The target is the flagellar assembly factor FliW from Thermodesulfobium.

Target sequence: MQKKDEINNETGIIKFPRGVYGFEGEKNFKISIPDKSMPLAYLQEISSNLRFIVVDAFSVFKDYDVVIEKYDADAINLEKEEDAIVLCIVNMKNPVQDSTVNLLAPLVINKKNKVGIQIIMDKSSYSVEEPLFLATKSSS

Starting minibinder: LELKNPEDKKEMEEMFEEANKELEEEEDEDEKEVLFFFFLSKLFAFIFRKLGIDDYGRALRDFAN

Predicted starting complex, target first:
């Protein structure tokens, strides 16, 4: 009881009951924000070496629009849209300017209960490998 | 993220070159990820300044606080 009141407020321990696609057995994550002025964080599974770089995609893609269907909202007991935090997984590439972000399947976290899911916006035209830096990919 | 000024694009390309060189020299995959994270932070700060964006990362701050 006490741990979830204090630890969650400081570090953000988040449960993903369905896991993340490709890692369905990993369900307990810790979020780490080394620079709170930046829209970047680590999402680290607490019992394994699994770690994701995640980004606040609304800060990077101004027109990004996330539709959370009732089915997904119910899975995390999301009562109000304002309670949702949306994070997208960043894919590091070589060279780094080719790095991408998964806009099709964002992570949606209810900040009140710290429960998250990864949704798929299959009605959208978003990509699982959207380039982060379009201006620098002019030679692609 | 898109920069339109040619001088800013050139500076960003130089930042990419430096980052790629550092990453190629690092053999530890976990350390490469740390270097990449740090590079992204520097690059976002540069781009956001050039685009005049001054209120970013608010969702993460609300979540972590």
């Amino acid at each position: 009881m006490q741990k979830k009141d204090e630890i969650n407020n400081e570090t953000g321990i988040i449960k993903f009951p369905r896991g993340v696609y490709g890692f369905e057995g990993e369900k307990n994550f810790k979020i780490s924000i080394p620079d709170k002025s930046m829209p970047l964080a680590y999402l680290q599974e607490i019992s394994s070496n699994l770690r994701f770089i995640v980004v606040d995609a609304f800060s990077v893609f101004k027109d990004y629009d996330v539709v959370i269907e009732k089915y997904d909202a119910d899975a995390i007991n999301l009562e109000k849209e304002e309670d949702a935090i949306v994070l997208c997984i960043v894919n590091m590439k070589n060279p780094v300017q080719d790095s991408t972000v998964n806009l099709l399947a964002p992570l949606v976290i209810n900040k009140k209960n710290k429960v998250g899911i990864q949704i798929i916006m299959d009605k959208s035209s978003y990509s699982v490998e959207e380039p982060l830096f379009l201006a620098t990919k002019s030679s692609s | 993220l898109e920069l339109k000024n040619p001088e800013d694009k050139k500076e960003m390309e130089e930042m990419f070159e430096e980052a790629n060189k550092e990453l190629e020299e690092e053999e530890d995959e976990d350390e490469k990820e740390v270097l990449f994270f740090f590079f992204l932070s520097k690059l976002f700060a540069f781009i956001f300044r050039k685009l005049g964006i001054d209120d970013y990362g608010r969702a993460l701050r609300d979540f972590a606080n």

Every structure and binding change here is a computer model's prediction, not a measurement.

## Variant 1: position 30

We begin in the binder's second helix with Asp30 to Glu, and predicted binding is essentially unchanged. Aspartate hardly reaches the target's Arg51, while the longer glutamate forms a salt bridge and a backbone hydrogen bond with it. That brings no clear benefit, so the starting design remains our parent sequence.

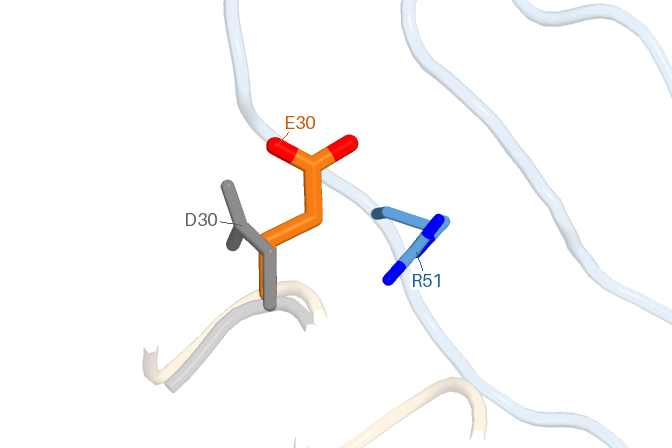
Asp30 to Glu beside target Arg51, with the old side chain gray, the new one orange and target residues blue. The close-ups each come from a single predicted structure, whose polar contacts are dashed; the text goes by what most predictions agree on, which may be fewer bonds.

## Variant 2: positions 43 and 60

Leu43 to Pro with Leu60 to Val is predicted to weaken binding sharply. In the parent sequence, Leu43 rests on target Phe133, and Leu60, in the third helix, sits among the target's Ile33, Pro39, Leu40, Ala41 and Leu87. The variant cannot be placed reliably on the target. Proline may disrupt the second helix and valine may be too short, but we cannot separate the two.

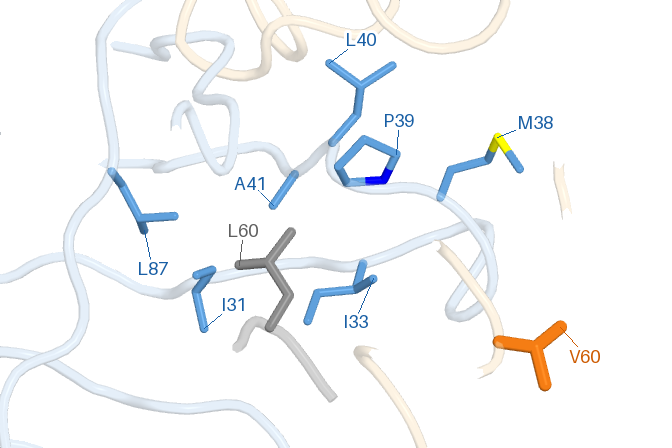
Leu60 to Val, overlaid on the parent's pose, near target Ile33, Pro39, Leu40 and Leu87.

## Variant 3: positions 1 and 36

Leu1 to Phe together with Phe36 to Arg ranks worse. At the binder's tip, Phe1 keeps target Val60 and adds Phe133 and backbone hydrogen bonds. In the second helix, Phe36 had covered the target's Ile53, Val90, Met92, Val96 and Ser99, and arginine retains only Met92. A charge on this largely nonpolar patch is a plausible cost, though neither edit is tested alone.

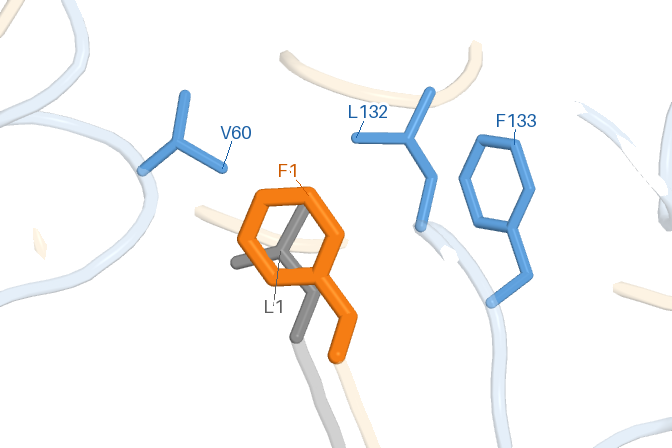
Leu1 to Phe near target Val60, Leu132 and Phe133.

## Variant 4: positions 16 and 59

Phe16 to His plus Ala59 to His is expected to reduce affinity. From the first helix, Phe16 lies against target Gln97, Phe133 and Thr136, whereas the smaller, more polar histidine holds only Gln97. Binder position 59 merely grazes the target either way, so the lost aromatic packing seems the likelier cause.

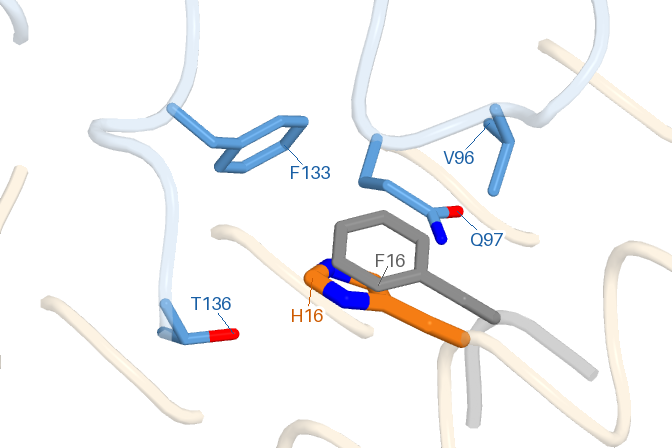
Phe16 to His near target Gln97, Phe133 and Thr136.

## Variant 5: positions 30 and 33

Asp30 to Glu returns with Glu33 to Gln, and the pair is predicted to strengthen binding. Glu30 again forms its salt bridge to target Arg51. Gln33 gives up its own, but hydrogen-bonds to that arginine's side chain and backbone, and lies against target Tyr42 as well as Ile53. An amide can both donate and accept hydrogen bonds, which may suit this strand. Since Glu30 alone was neutral, the gain points to Gln33 or the pairing. Both edits enter the parent sequence.

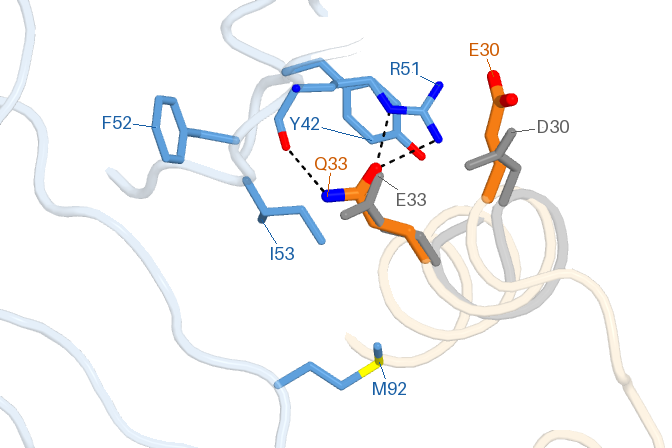
Glu33 to Gln and Asp30 to Glu near target Tyr42, Arg51 and Ile53.

## Variant 6: position 36

With Phe36 to Leu, the design is predicted to bind more weakly. Leucine keeps the target's Ile53 and Met92 but loses Val90, Val96 and Ser99. Reduced coverage may be the cost in this setting, even though the side chain stays hydrophobic.

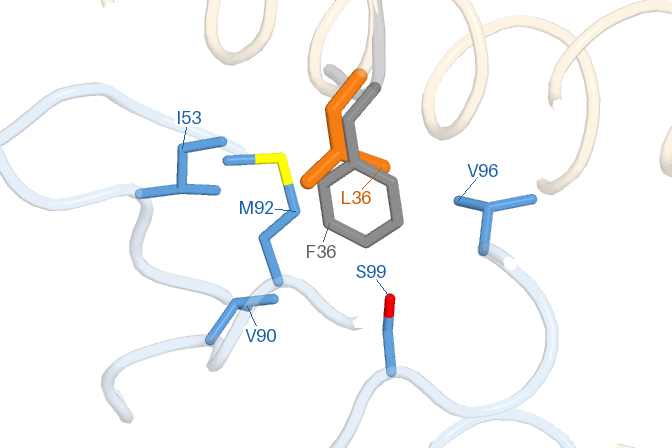
Phe36 to Leu among target Ile53, Val90, Met92, Val96 and Ser99.

## Variant 7: positions 45 and 64

Ala45 to Ser with Ala64 to Leu ranks about the same. Serine, in the second helix, touches target Met38 just as alanine does. Near the binder's end, Leu64 turns a glancing approach to target Ile33 and Lys36 into real contact and reaches Asn9, Glu10 and Thr11. Neither edit is kept.

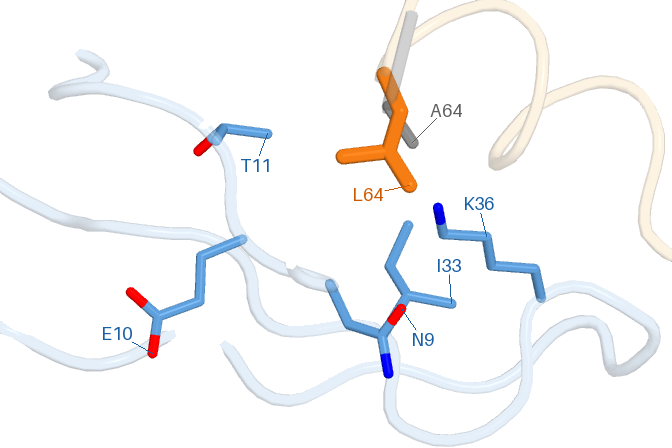
Ala64 to Leu near target Asn9, Glu10, Thr11, Ile33 and Lys36.

## Variant 8: position 64

Ala64 to Leu on its own leaves predicted binding about level. It covers much the same surface, while binder Gly57 loses its hydrogen bond to target Ser59. That surface is mostly polar and perhaps offers leucine little reward.

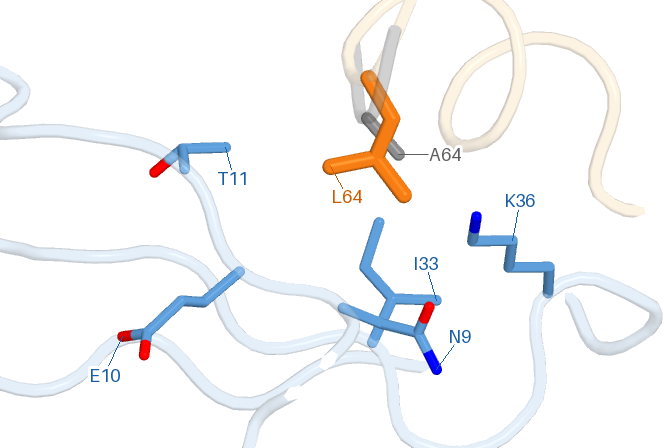
Ala64 to Leu alone, near target Asn9, Glu10, Ile33 and Lys36.

## Variant 9: position 45

Ala45 to Ser by itself also makes no real difference to predicted affinity. Either small side chain sits against target Met38, and the hydroxyl gains no hydrogen bond to the target.

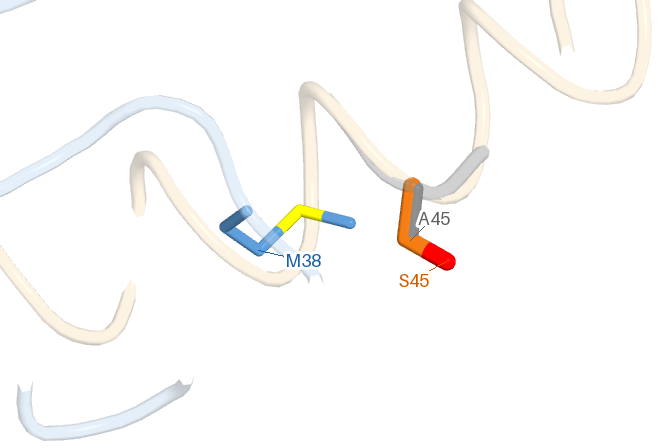
Ala45 to Ser beside target Met38.

## Variant 10: positions 34 and 63

For Val34 to Glu with Phe63 to Leu, predicted binding holds steady. Glu34, in the second helix, adds a salt bridge to target Arg51. Leu63, in the third, keeps the target's Ile14, Ile31 and Lys114 and trades Ile85 for Ile109. Leucine seems tolerable among these isoleucines, although the edits could be offsetting each other.

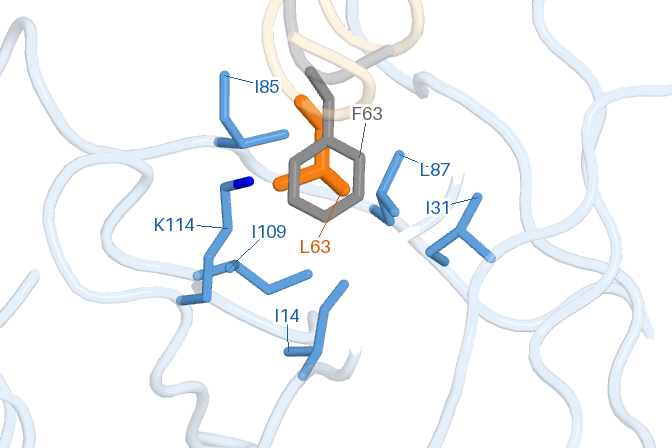
Phe63 to Leu among target Ile14, Ile31, Ile85, Ile109 and Lys114.

## Variant 11: positions 20 and 33

Asn20 to Ile combined with Gln33 to Leu is predicted to weaken binding. Asn20, in the first helix, hydrogen-bonds to target Gln97 and the backbone of Val96, while isoleucine scarcely meets that loop. Leu33 preserves the packing against target Tyr42, Arg51 and Ile53, but its side chain cannot hydrogen-bond. Losing these polar links probably explains the drop, in unknown shares.

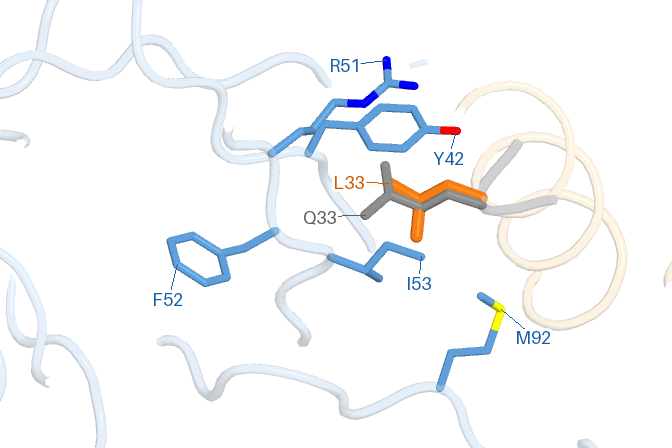
Gln33 to Leu near target Tyr42, Arg51 and Ile53.

## Variant 12: positions 41 and 57

Ser41 to Tyr and Gly57 to Ser together rank level with the parent sequence. Tyr41, in the second helix, keeps target Met38 and adds a hydrogen bond to Asp35. At the start of the third helix, Ser57 loses glycine's backbone hydrogen bond to target Ser59. The gain and loss may cancel, or both may be minor.

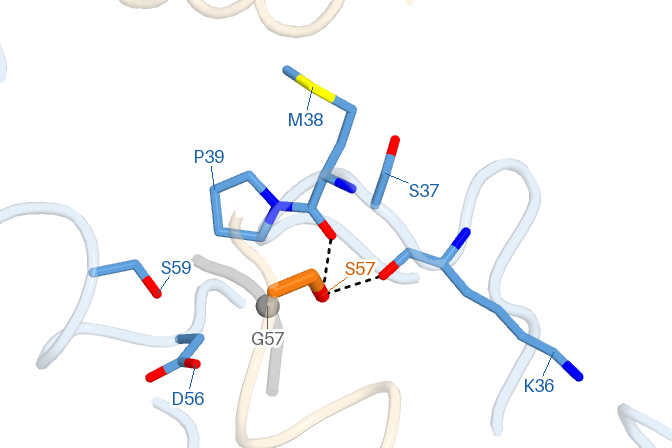
Gly57 to Ser near target Ser37, Met38, Pro39 and Ser59.

## Variant 13: positions 45 and 56

Ala45 to Ser, now with Tyr56 to Pro, is expected to enhance affinity. Ser45 still touches target Met38. In the loop before the third helix, proline exchanges tyrosine's contacts with target Ser37 and Met38 for Pro39. Binder Gly57 switches from target Ser59 to a backbone-to-backbone hydrogen bond with Ser37, and binder Arg61 bonds to the backbone of target Lys36. Ser45 alone was neutral, so proline is the likely driver, perhaps by shaping the loop for a closer fit. We carry both forward.

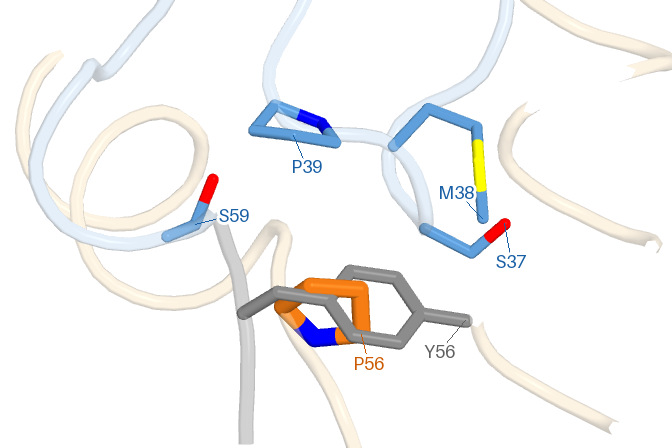
Tyr56 to Pro near target Ser37, Met38, Pro39 and Ser59.

## Variant 14: position 56

Pro56 to Trp ranks far worse. Tryptophan touches more of the target, spanning Ser37, Met38 and Pro39, yet binder Gly57 loses its backbone bond to Ser37. This suggests that loop geometry matters more here than contact area.

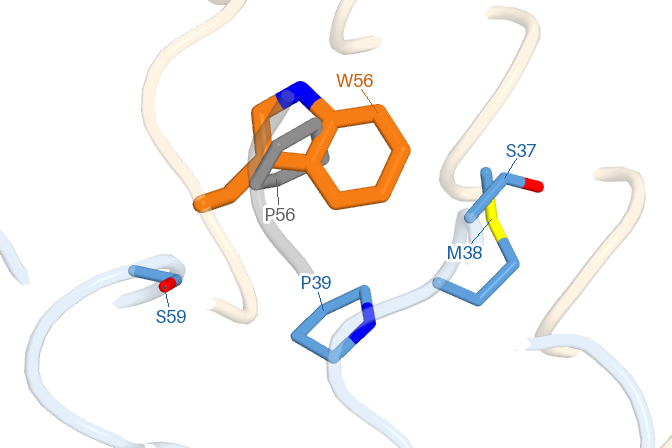
Pro56 to Trp near target Ser37, Met38 and Pro39.

## Variant 15: positions 36 and 64

Phe36 to Tyr with Ala64 to Phe has little effect on predicted binding. Tyr36 keeps only the target's Met92 and Val96. Phe64 reaches target Ile14, Ile31 and Ile85, but binder Phe63 loses Ile14 and Ile31, so one ring largely seems to replace its neighbour.

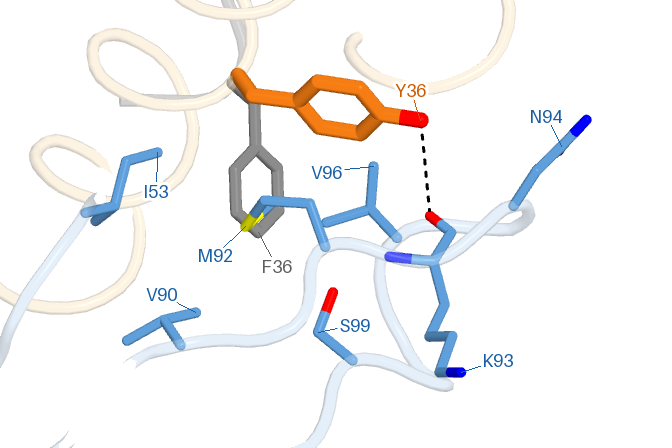
Phe36 to Tyr near target Ile53, Val90, Met92 and Val96.

## Variant 16: positions 44 and 56

With Phe44 to Leu and Pro56 to Leu, predicted binding is reduced. Phe44, in the second helix, spans the target's Pro39, Leu40, Val60, Leu132 and Phe133, and leucine reaches only Leu40. Leu56 makes little contact, and the hydrogen bonds to the backbones of target Ser37 and Lys36 disappear. Either edit could account for the decline.

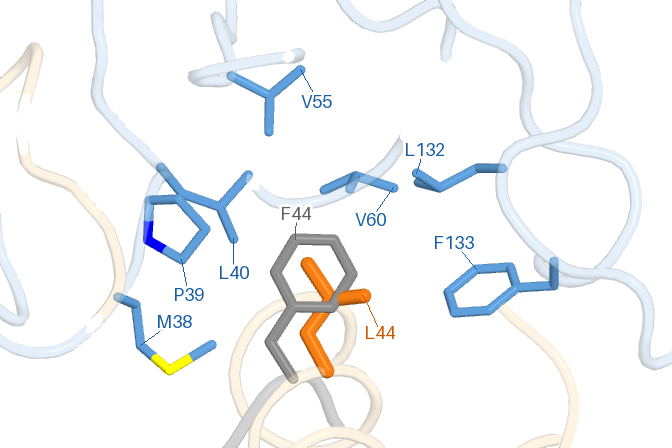
Phe44 to Leu near target Pro39, Leu40, Val60, Leu132 and Phe133.

## Variant 17: positions 36 and 43

Phe36 to Gln plus Leu43 to Ile leaves expected affinity roughly where it was. Ile43 preserves the contact with target Phe133, while Gln36 retains only Met92. The contacts don't explain why this loss is tolerated when Leu36 ranked worse, but a ring at binder position 36 is apparently not essential.

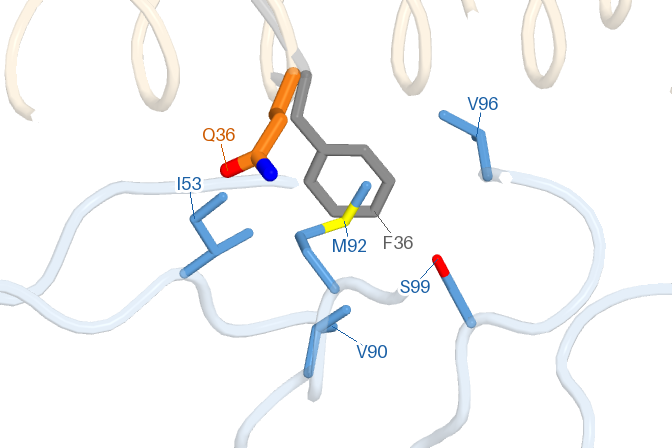
Phe36 to Gln near target Ile53, Val90, Met92 and Val96.

## Variant 18: position 40

The binder's Leu40 to Phe is predicted to bind more tightly. From the middle of the second helix, leucine touches the target's own Leu40 and Phe133. Phenylalanine keeps Phe133 and extends to Ile53, Val90, Met92, Val96, Ser99 and Leu132. It takes over Ile53, Val90 and Ser99 from binder Phe36, which now meets target Lys93. The larger ring probably fills this hydrophobic surface more completely, and we keep it.

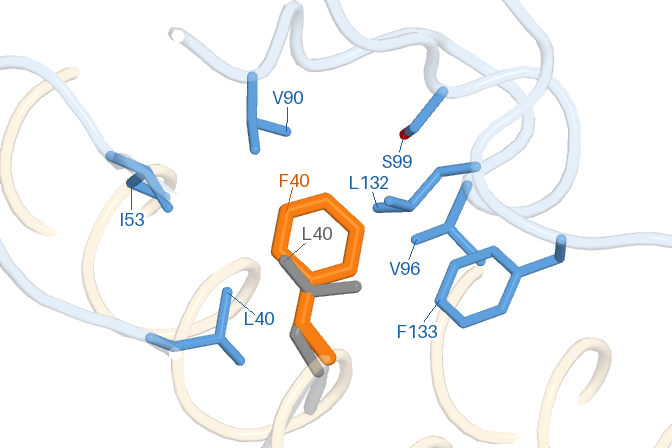
Binder Leu40 to Phe among target Ile53, Val90, Val96, Leu132 and Phe133.

## What FliW asks of a binder

That last variant is the best overall and ranks far better than the start, with a confidently modelled interface. It carries Asp30 to Glu, Glu33 to Gln, Leu40 to Phe, Ala45 to Ser and Tyr56 to Pro.

Final sequence: LELKNPEDKKEMEEMFEEANKELEEEEDEEEKQVLFFFFFSKLFSFIFRKLGIDDPGRALRDFAN

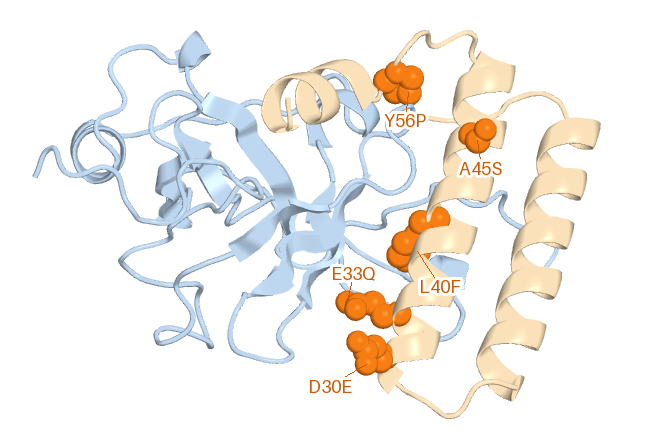
The final complex, with the target pale blue, the binder pale orange and side chains that differ from the start as orange spheres.

The predictions favor a hydrophobic face on the second helix, with large rings at binder positions 40 and 44 and Phe16 joining them around target Phe133. Binder Phe37, Leu60 and Phe63 add broad nonpolar contact, though Phe37 is never varied and leucine seems acceptable at 63. Binder position 36 gives mixed results, with phenylalanine a reasonable default.

They also favor amides at binder positions 20 and 33, hydrogen-bonding to the target's Val96 and Gln97 and to its Arg51, respectively. Proline is preferred at binder position 56, with Gly57 bonded to the backbone of target Ser37.

The changes to avoid, on these predictions, are tryptophan at binder position 56, leucine at 36 and, judging from paired edits, arginine at 36, proline within the second helix, smaller residues at 16, 44 or 60, and nonpolar replacements for the amides. Extra salt bridges to target Arg51 and extra bulk at binder position 64 bring no clear predicted gain.